# Substitutions in a minibinder against a DUF4402 domain-containing protein

Target, from Alphaproteobacteria: MTIKFLTKLSAAAFAFALGISSASAQQVANTNGDANAEIVRALSVTQNVALDFSTIALPVGNTAGTVVLATDGTTSGTFTPTGTPVAGAFTIDGPAAAVATITLPATGVNLTSGANTMVLDTFTSSAPTVTLTGGTGTFTVGGTLNIGASQALGAYTGTYAVQVDIP

Starting minibinder: MSFDPSQFPDGDWEVAAEVDSSEEAAAYLREHPELLRKYLRLVMWAAPNLPEPLGYRISARPRQ

The predicted pose of the binder on its target:
Amino acid sequence: MTIKFLTKLSAAAFAFALGISSASAQQVANTNGDANAEIVRALSVTQNVALDFSTIALPVGNTAGTVVLATDGTTSGTFTPTGTPVAGAFTIDGPAAAVATITLPATGVNLTSGANTMVLDTFTSSAPTVTLTGGTGTFTVGGTLNIGASQALGAYTGTYAVQVDIP
Amino acid sequence: MSFDPSQFPDGDWEVAAEVDSSEEAAAYLREHPELLRKYLRLVMWAAPNLPEPLGYRISARPRQ
Repeated sequence: MTIKFLTKLSAAAFAFALGISSASAQQVANTNGDANAEIVRALSVTQNVALDFSTIALPVGNTAGTVVLATDGTTSGTFTPTGTPVAGAFTIDGPAAAVATITLPATGVNLTSGANTMVLDTFTSSAPTVTLTGGTGTFTVGGTLNIGASQALGAYTGTYAVQVDIP
Repeated sequence: MSFDPSQFPDGDWEVAAEVDSSEEAAAYLREHPELLRKYLRLVMWAAPNLPEPLGYRISARPRQ
């Protein structure tokens, strides 16, 4: 939405100064051009909440298994986190009524702790598209953490891409 | 900051900018309004348990 503000304080009282652009201080009246402003919707994608599997306590000699974190924040799979897992949450701001398309990694990404790895894969979004009603919309992201047998303890980190296409 | 292009190759899209935050991405687009008339692709690089993304790539493709 573009909004133009026409702020003319040309006193109805005699913008006659319009005709005096020729030589005098009255040239100032010719500065009564249109006041213009354009307001554009900020186009952005913001992470409001990071995808967080929280703490997962593993028994000694654990078998391989999973933690599935759904887009609604619930978990399933072999192990239950001991903390509070949270789905990733994102806000898109853009043109009103635009339909944004969400693309998440189709393959797994590695999370690492030193020389040790786990795979984060099977990314899900709460919707494949987000309609920016009123210029904004939200979506959430889940994924599957693949924990190996006798997985080494540690803080595992890595990156994943969140792609948003806006027509 | 370091993007991993193997996750999402840009293909036919032209990279317009790479920035470190959503605020910088929005500022770039405000300063380049011609991009708002194109097909836009924003790629955020996130990490589990990190409240701030590692960065953003803005790419564009002409509508015609």

The site centers on target residues Y160 to I166. The binder's second strand pairs with this stretch through backbone hydrogen bonds from L40, L42, M44 and A46, and binder R41 forms a salt bridge with target D165. Neighboring binder helices and loops reach target residues V40 to D52.

All structures are computed, and all binding effects are predicted from them rather than measured.

## 1. L40->H

The L40->H variant is predicted to lose much of its affinity. This strand position keeps its backbone hydrogen bond to target I166 and now touches target L43. The contacts do not explain the loss, though polar histidine may suit these hydrophobic neighbors poorly.

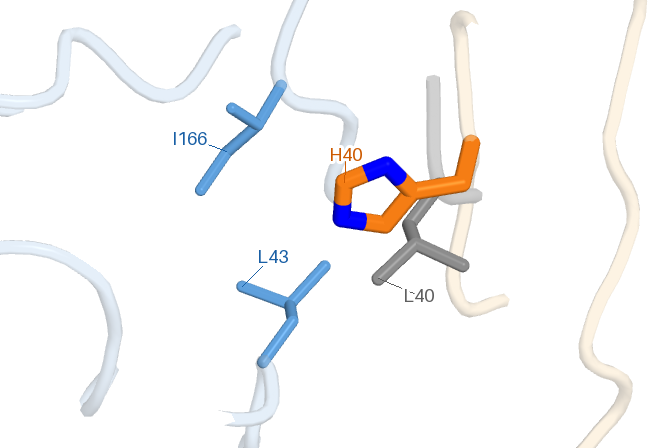
L40->H beside target L43 and I166, with the old side chain gray, the new one orange and target residues blue. In every panel, a dashed line is a polar contact in that particular model; the discussion ignores those that don't recur across predictions.

## 2. Y39->E

Modeling suggests that Y39->E loosens binding relative to the best design so far. Tyrosine rests against target P167, whereas glutamate finds no lasting partner and the binder sits differently. The lost contact may contribute.

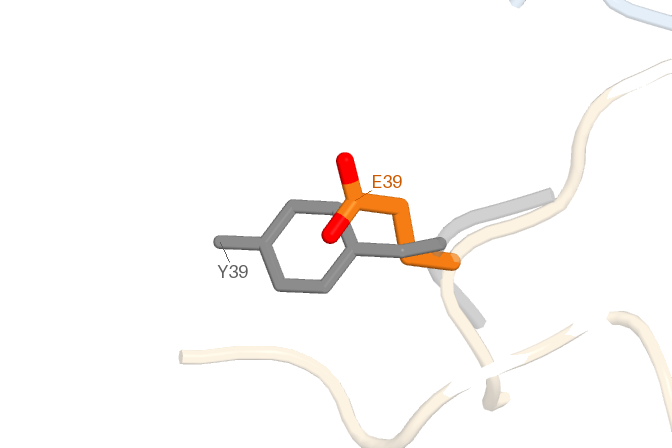
Y39->E, with the earlier binder overlaid on the new pose.

## 3. A47->S and P48->L

Following A47->S and P48->L, predicted binding is reduced. Serine hydrogen-bonds with target Q47. Leucine extends the loop proline's contacts with target L111 and Y160 to L51, F53, L120 and G158, but binder N49 leaves target D52. The added contacts may not repay the loss of proline's rigidity.

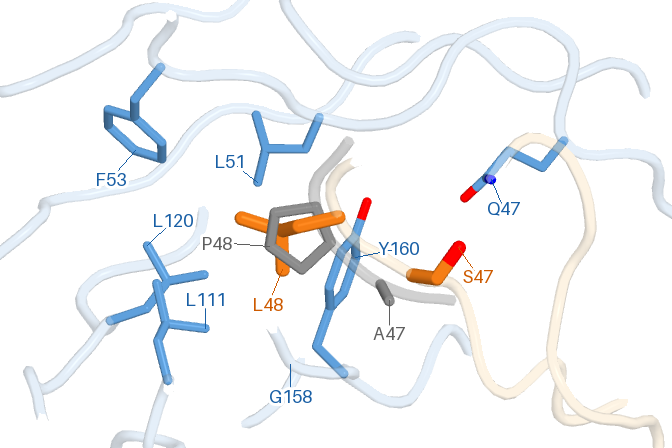
A47->S and P48->L near target Q47, L51, L111 and Y160.

## 4. Q7->D and F8->L

With Q7->D and F8->L, the candidate is predicted to be about equivalent to the best design so far, which is retained. Neither new loop residue holds onto the target, so the contact of binder F8 with target A161 appears dispensable.

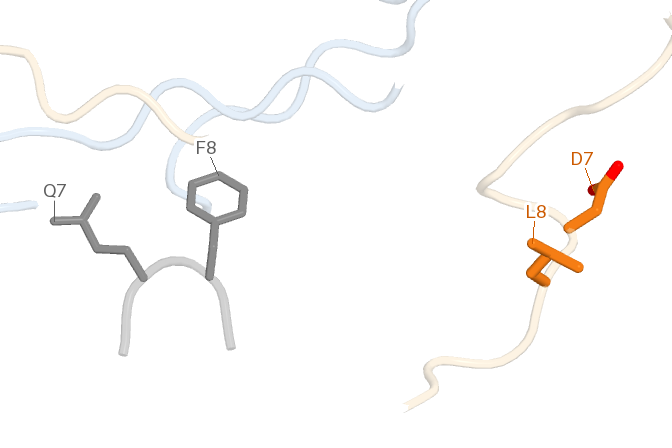
Q7->D and F8->L, with the earlier binder overlaid on the new pose.

## 5. F8->A and Y39->F

With F8->A and Y39->F in place, predicted engagement is far worse. The original rings meet target A161 and P167, respectively. The variant cannot be placed reliably, leaving the effects of the lost ring and lost hydroxyl unresolved.

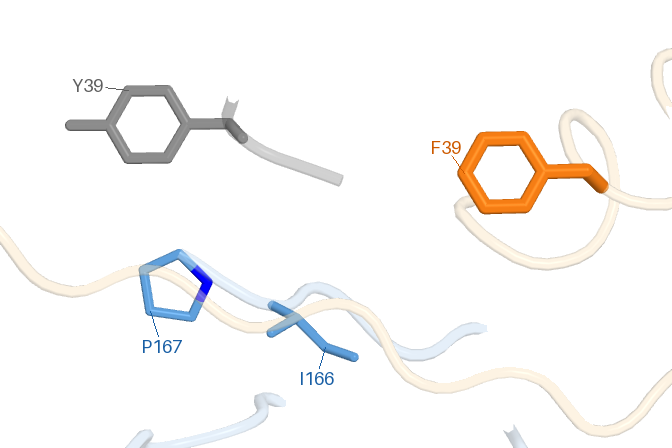
Y39->F overlaid on the earlier pose, near target I166 and P167.

## 6. P48->S

The P48->S variant is expected to associate far less readily than the best design so far, and its placement is uncertain. Serine plausibly removes both the loop's stiffness and a nonpolar surface against target L111 and Y160.

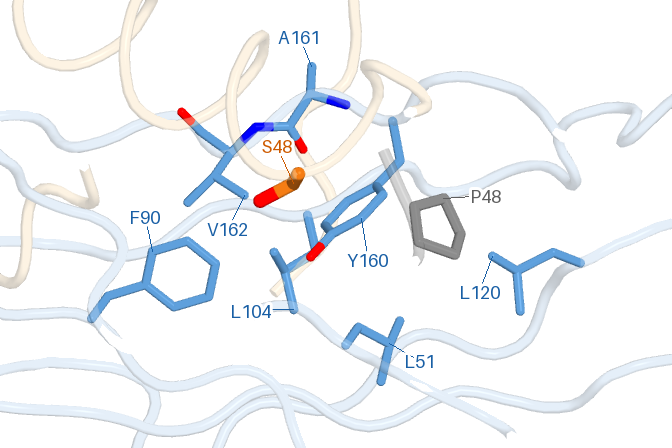
P48->S overlaid on the earlier pose, near target L51, L120 and Y160.

## 7. P48->W and N49->E

The candidate with P48->W and N49->E loses substantial predicted affinity and has no dependable modeled arrangement. Tryptophan may be too bulky for proline's place, and glutamate may repel target D52, which binder N49 touches. Neither effect is isolated.

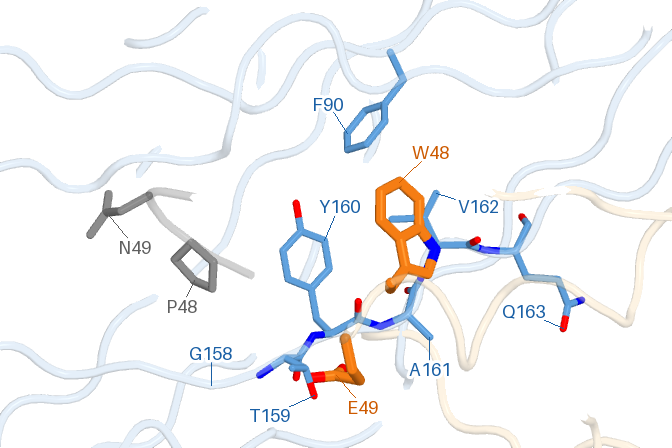
P48->W and N49->E overlaid on the earlier pose, near target F90 and G158 to Q163.

## 8. A26->P

The modeled complex suggests that A26->P loosens binding. Both residues only graze target L43, and binder Q7 and F8 gain contacts elsewhere. Proline may instead distort the first helix, where it cannot donate a backbone hydrogen bond.

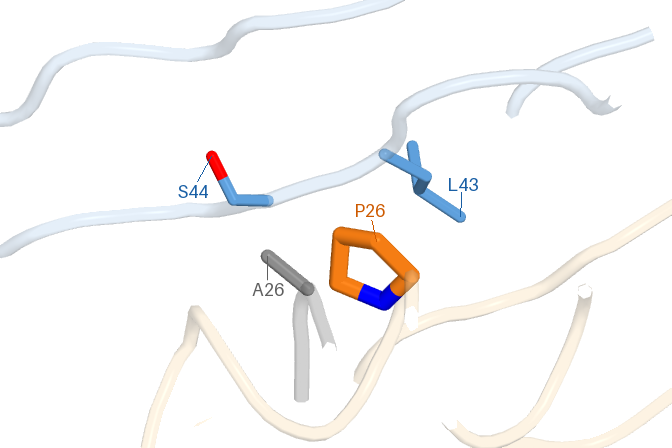
A26->P near target L43 and S44.

## 9. A46->L and L50->R

Following A46->L and L50->R, predicted binding is enhanced, and this candidate becomes the best design so far. Leucine keeps alanine's strand pairing and contact with target Y160 while also reaching Q47, F90 and V162. Loop position 50 keeps its backbone hydrogen bond to target Q47. Fuller hydrophobic packing is a plausible cause, although the substitutions are not tested separately.

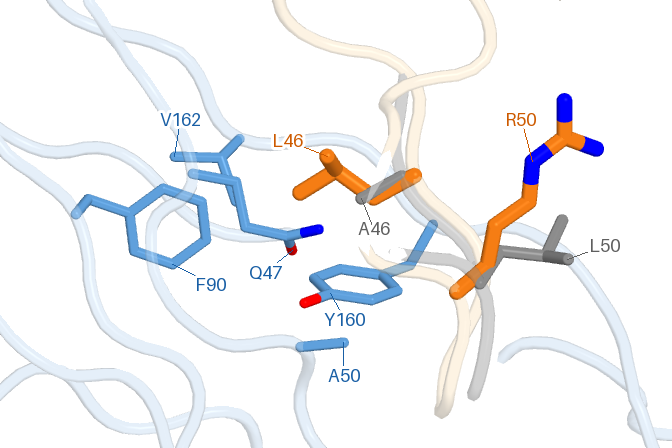
A46->L and L50->R near target Q47, F90, Y160 and V162, with the earlier binder overlaid.

## 10. L40->H and E52->H

With L40->H and E52->H, the candidate is predicted to be far weaker than the best design so far and cannot be positioned with confidence. Binder L40 now leans on target L43, while loop residue E52 only skims target Q47. Given candidate 1, L40->H could account for the loss.

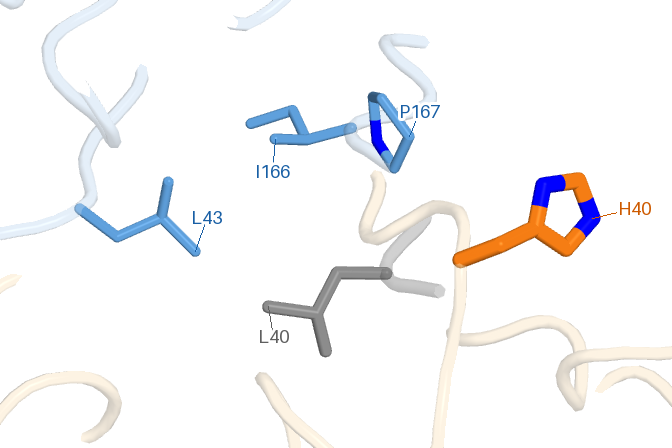
L40->H overlaid on the earlier pose, near target L43, I166 and P167.

## 11. M44->Q

With M44->Q in place, predicted engagement is better than for the best design so far, and the substitution is carried forward. Methionine lies against target V45, Q47 and F90. Glutamine gives up that packing but hydrogen-bonds to the V45 backbone, keeping the pairing with target V162. Its amide may satisfy an available backbone group, and binder S22, W45 and P48 also gain contacts.

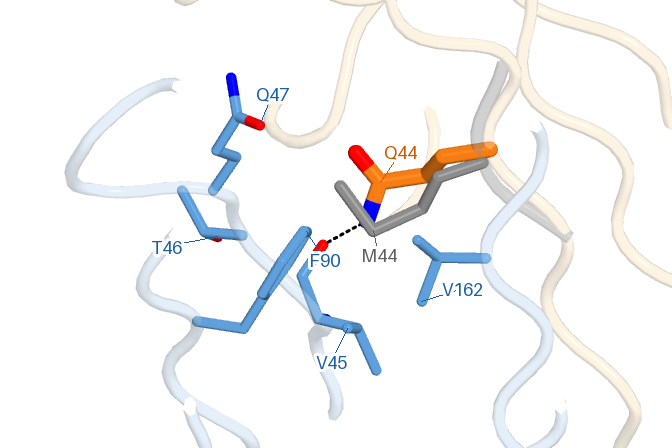
M44->Q among target V45, T46, Q47, F90 and V162.

## 12. S22->V and L42->I

The S22->V and L42->I variant is predicted to lose much affinity. Helix position 22 eases away from target T46, and binder P48 leaves target L111. Isoleucine retains leucine's contacts with target V45 and V164. Its different branching may alter the fit, but the cause is unresolved.

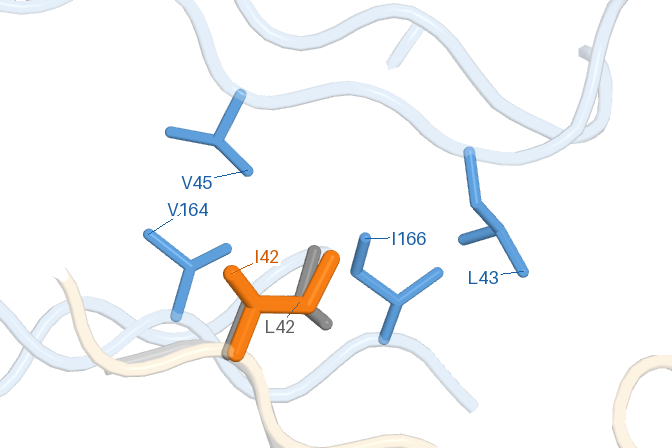
L42->I among target L43, V45, V164 and I166.

## 13. Q7->R and Y39->F

Modeling suggests that Q7->R with Y39->F greatly loosens binding, and yields no reliable complex. Binder Q7 is peripheral, while Y39 meets target P167. Y39->F is shared with candidate 5, which makes it suspect without isolating it.

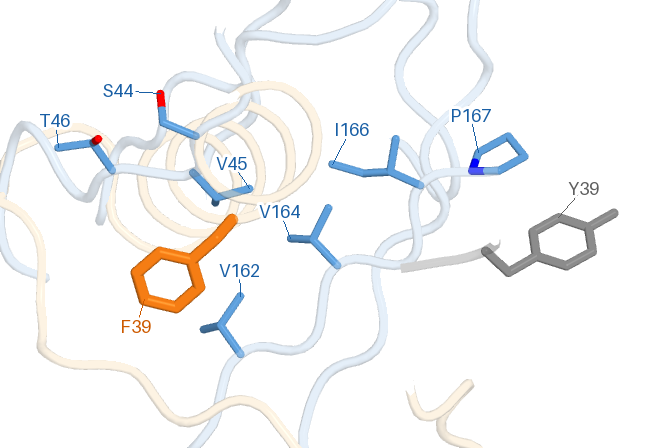
Y39->F overlaid on the earlier pose, with target residues including I166 and P167.

## 14. Q7->H and L36->V

Following Q7->H and L36->V, predicted binding is essentially unaltered, and neither is kept. Histidine makes no lasting contact, and the smaller valine in the second helix still reaches target L43. A new salt bridge between binder R37 and target E38 brings no evident net benefit.

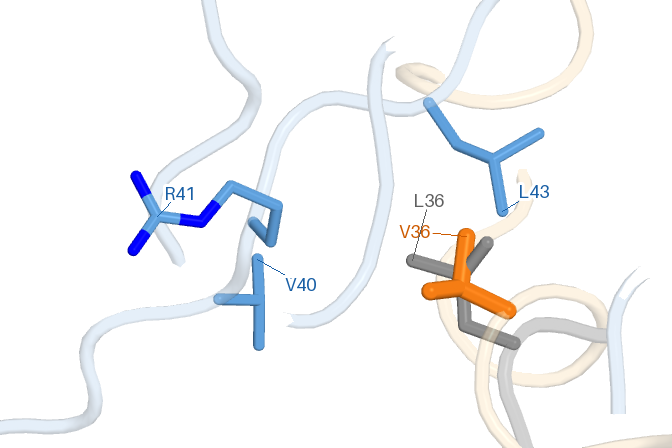
L36->V near target V40, R41 and L43.

## 15. L40->R and L46->I

With L40->R and L46->I, the candidate is predicted to be far weaker than the best design so far. Arginine adds a hydrogen bond to the backbone of target P167 but puts charge beside target L43. Isoleucine keeps the strand pairing but loses target V162. Either could be responsible.

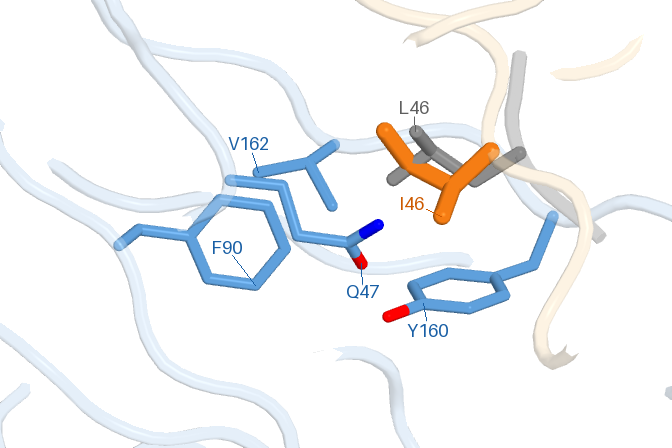
L46->I among target Q47, F90, Y160 and V162.

## 16. R41->N and L42->F

With R41->N and L42->F in place, predicted engagement is far worse, with no trustworthy placement. Neutral asparagine cannot keep the salt bridge to target D165, and phenylalanine may crowd target V45. Their shares are unknown.

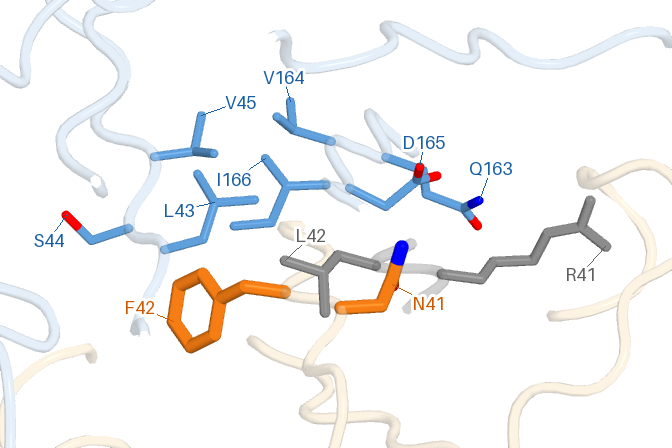
R41->N and L42->F overlaid on the earlier pose, near target V45, V164 and D165.

## 17. F8->Y and Y39->R

The F8->Y and Y39->R variant is expected to associate more readily than the best design so far, which it replaces. Binder F8 has come to lie against target T103 to P105, A161 and Q163, whereas tyrosine only brushes target T159. Arginine preserves the contact with target P167. These contacts do not explain the gain.

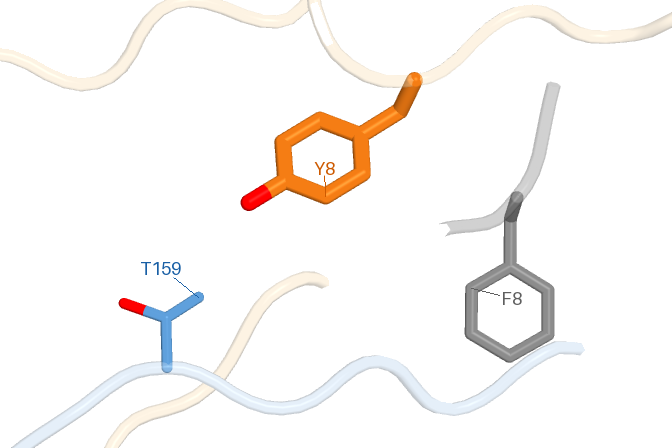
F8->Y near target T159, with the earlier binder overlaid on the new pose.

## 18. L42->G

The L42->G variant suffers a large predicted loss of affinity. The backbone bond to target V164 survives, but contact with target V45 disappears. Glycine probably leaves a gap and makes the strand more flexible.

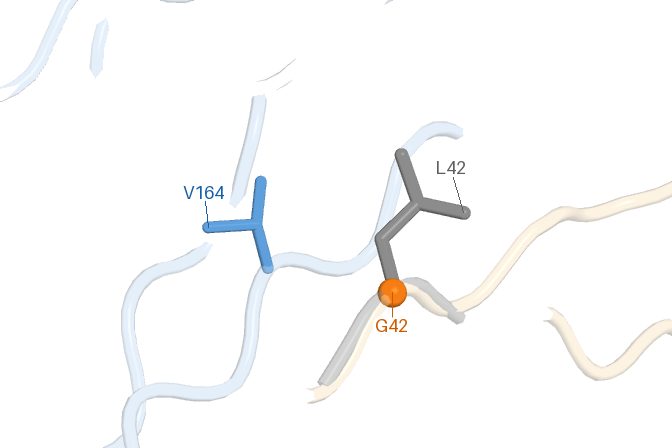
L42->G beside target V164, with the earlier binder overlaid on the new pose.

## Final design and target preferences

The best design overall is candidate 17: MSFDPSQYPDGDWEVAAEVDSSEEAAAYLREHPELLRKRLRLVQWLAPNRPEPLGYRISARPRQ

It carries F8->Y, Y39->R, M44->Q, A46->L and L50->R. Its interface is modeled with confidence, and its predicted binding is far better than that of the starting design.

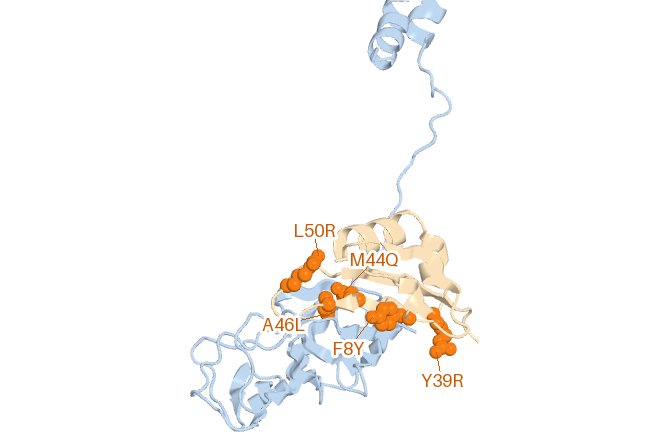
The final complex, with the target pale blue, the binder pale orange and substituted side chains as orange spheres.

The predictions favor a binder strand paired with target Y160 to I166 through positions 40, 42, 44 and 46. They favor leucine at 40 and 42, beside target L43 and V45, and glutamine at 44 to bond with the target V45 backbone. Leucine at 46, against target F90, Y160 and V162, is favored together with R50, and R39 together with Y8. The best design also retains R41 opposite target D165 and P48 against target L111 and Y160.

The predictions argue against polar or charged residues at binder position 40, glutamate or perhaps phenylalanine at 39, proline at helix position 26, and replacing L42 or P48, although several of these changes are seen only in pairs. Positions 7, 8 and 36 appear more tolerant. Extra contacts alone do not ensure better predicted binding, and side-chain shape and polarity seem to matter more.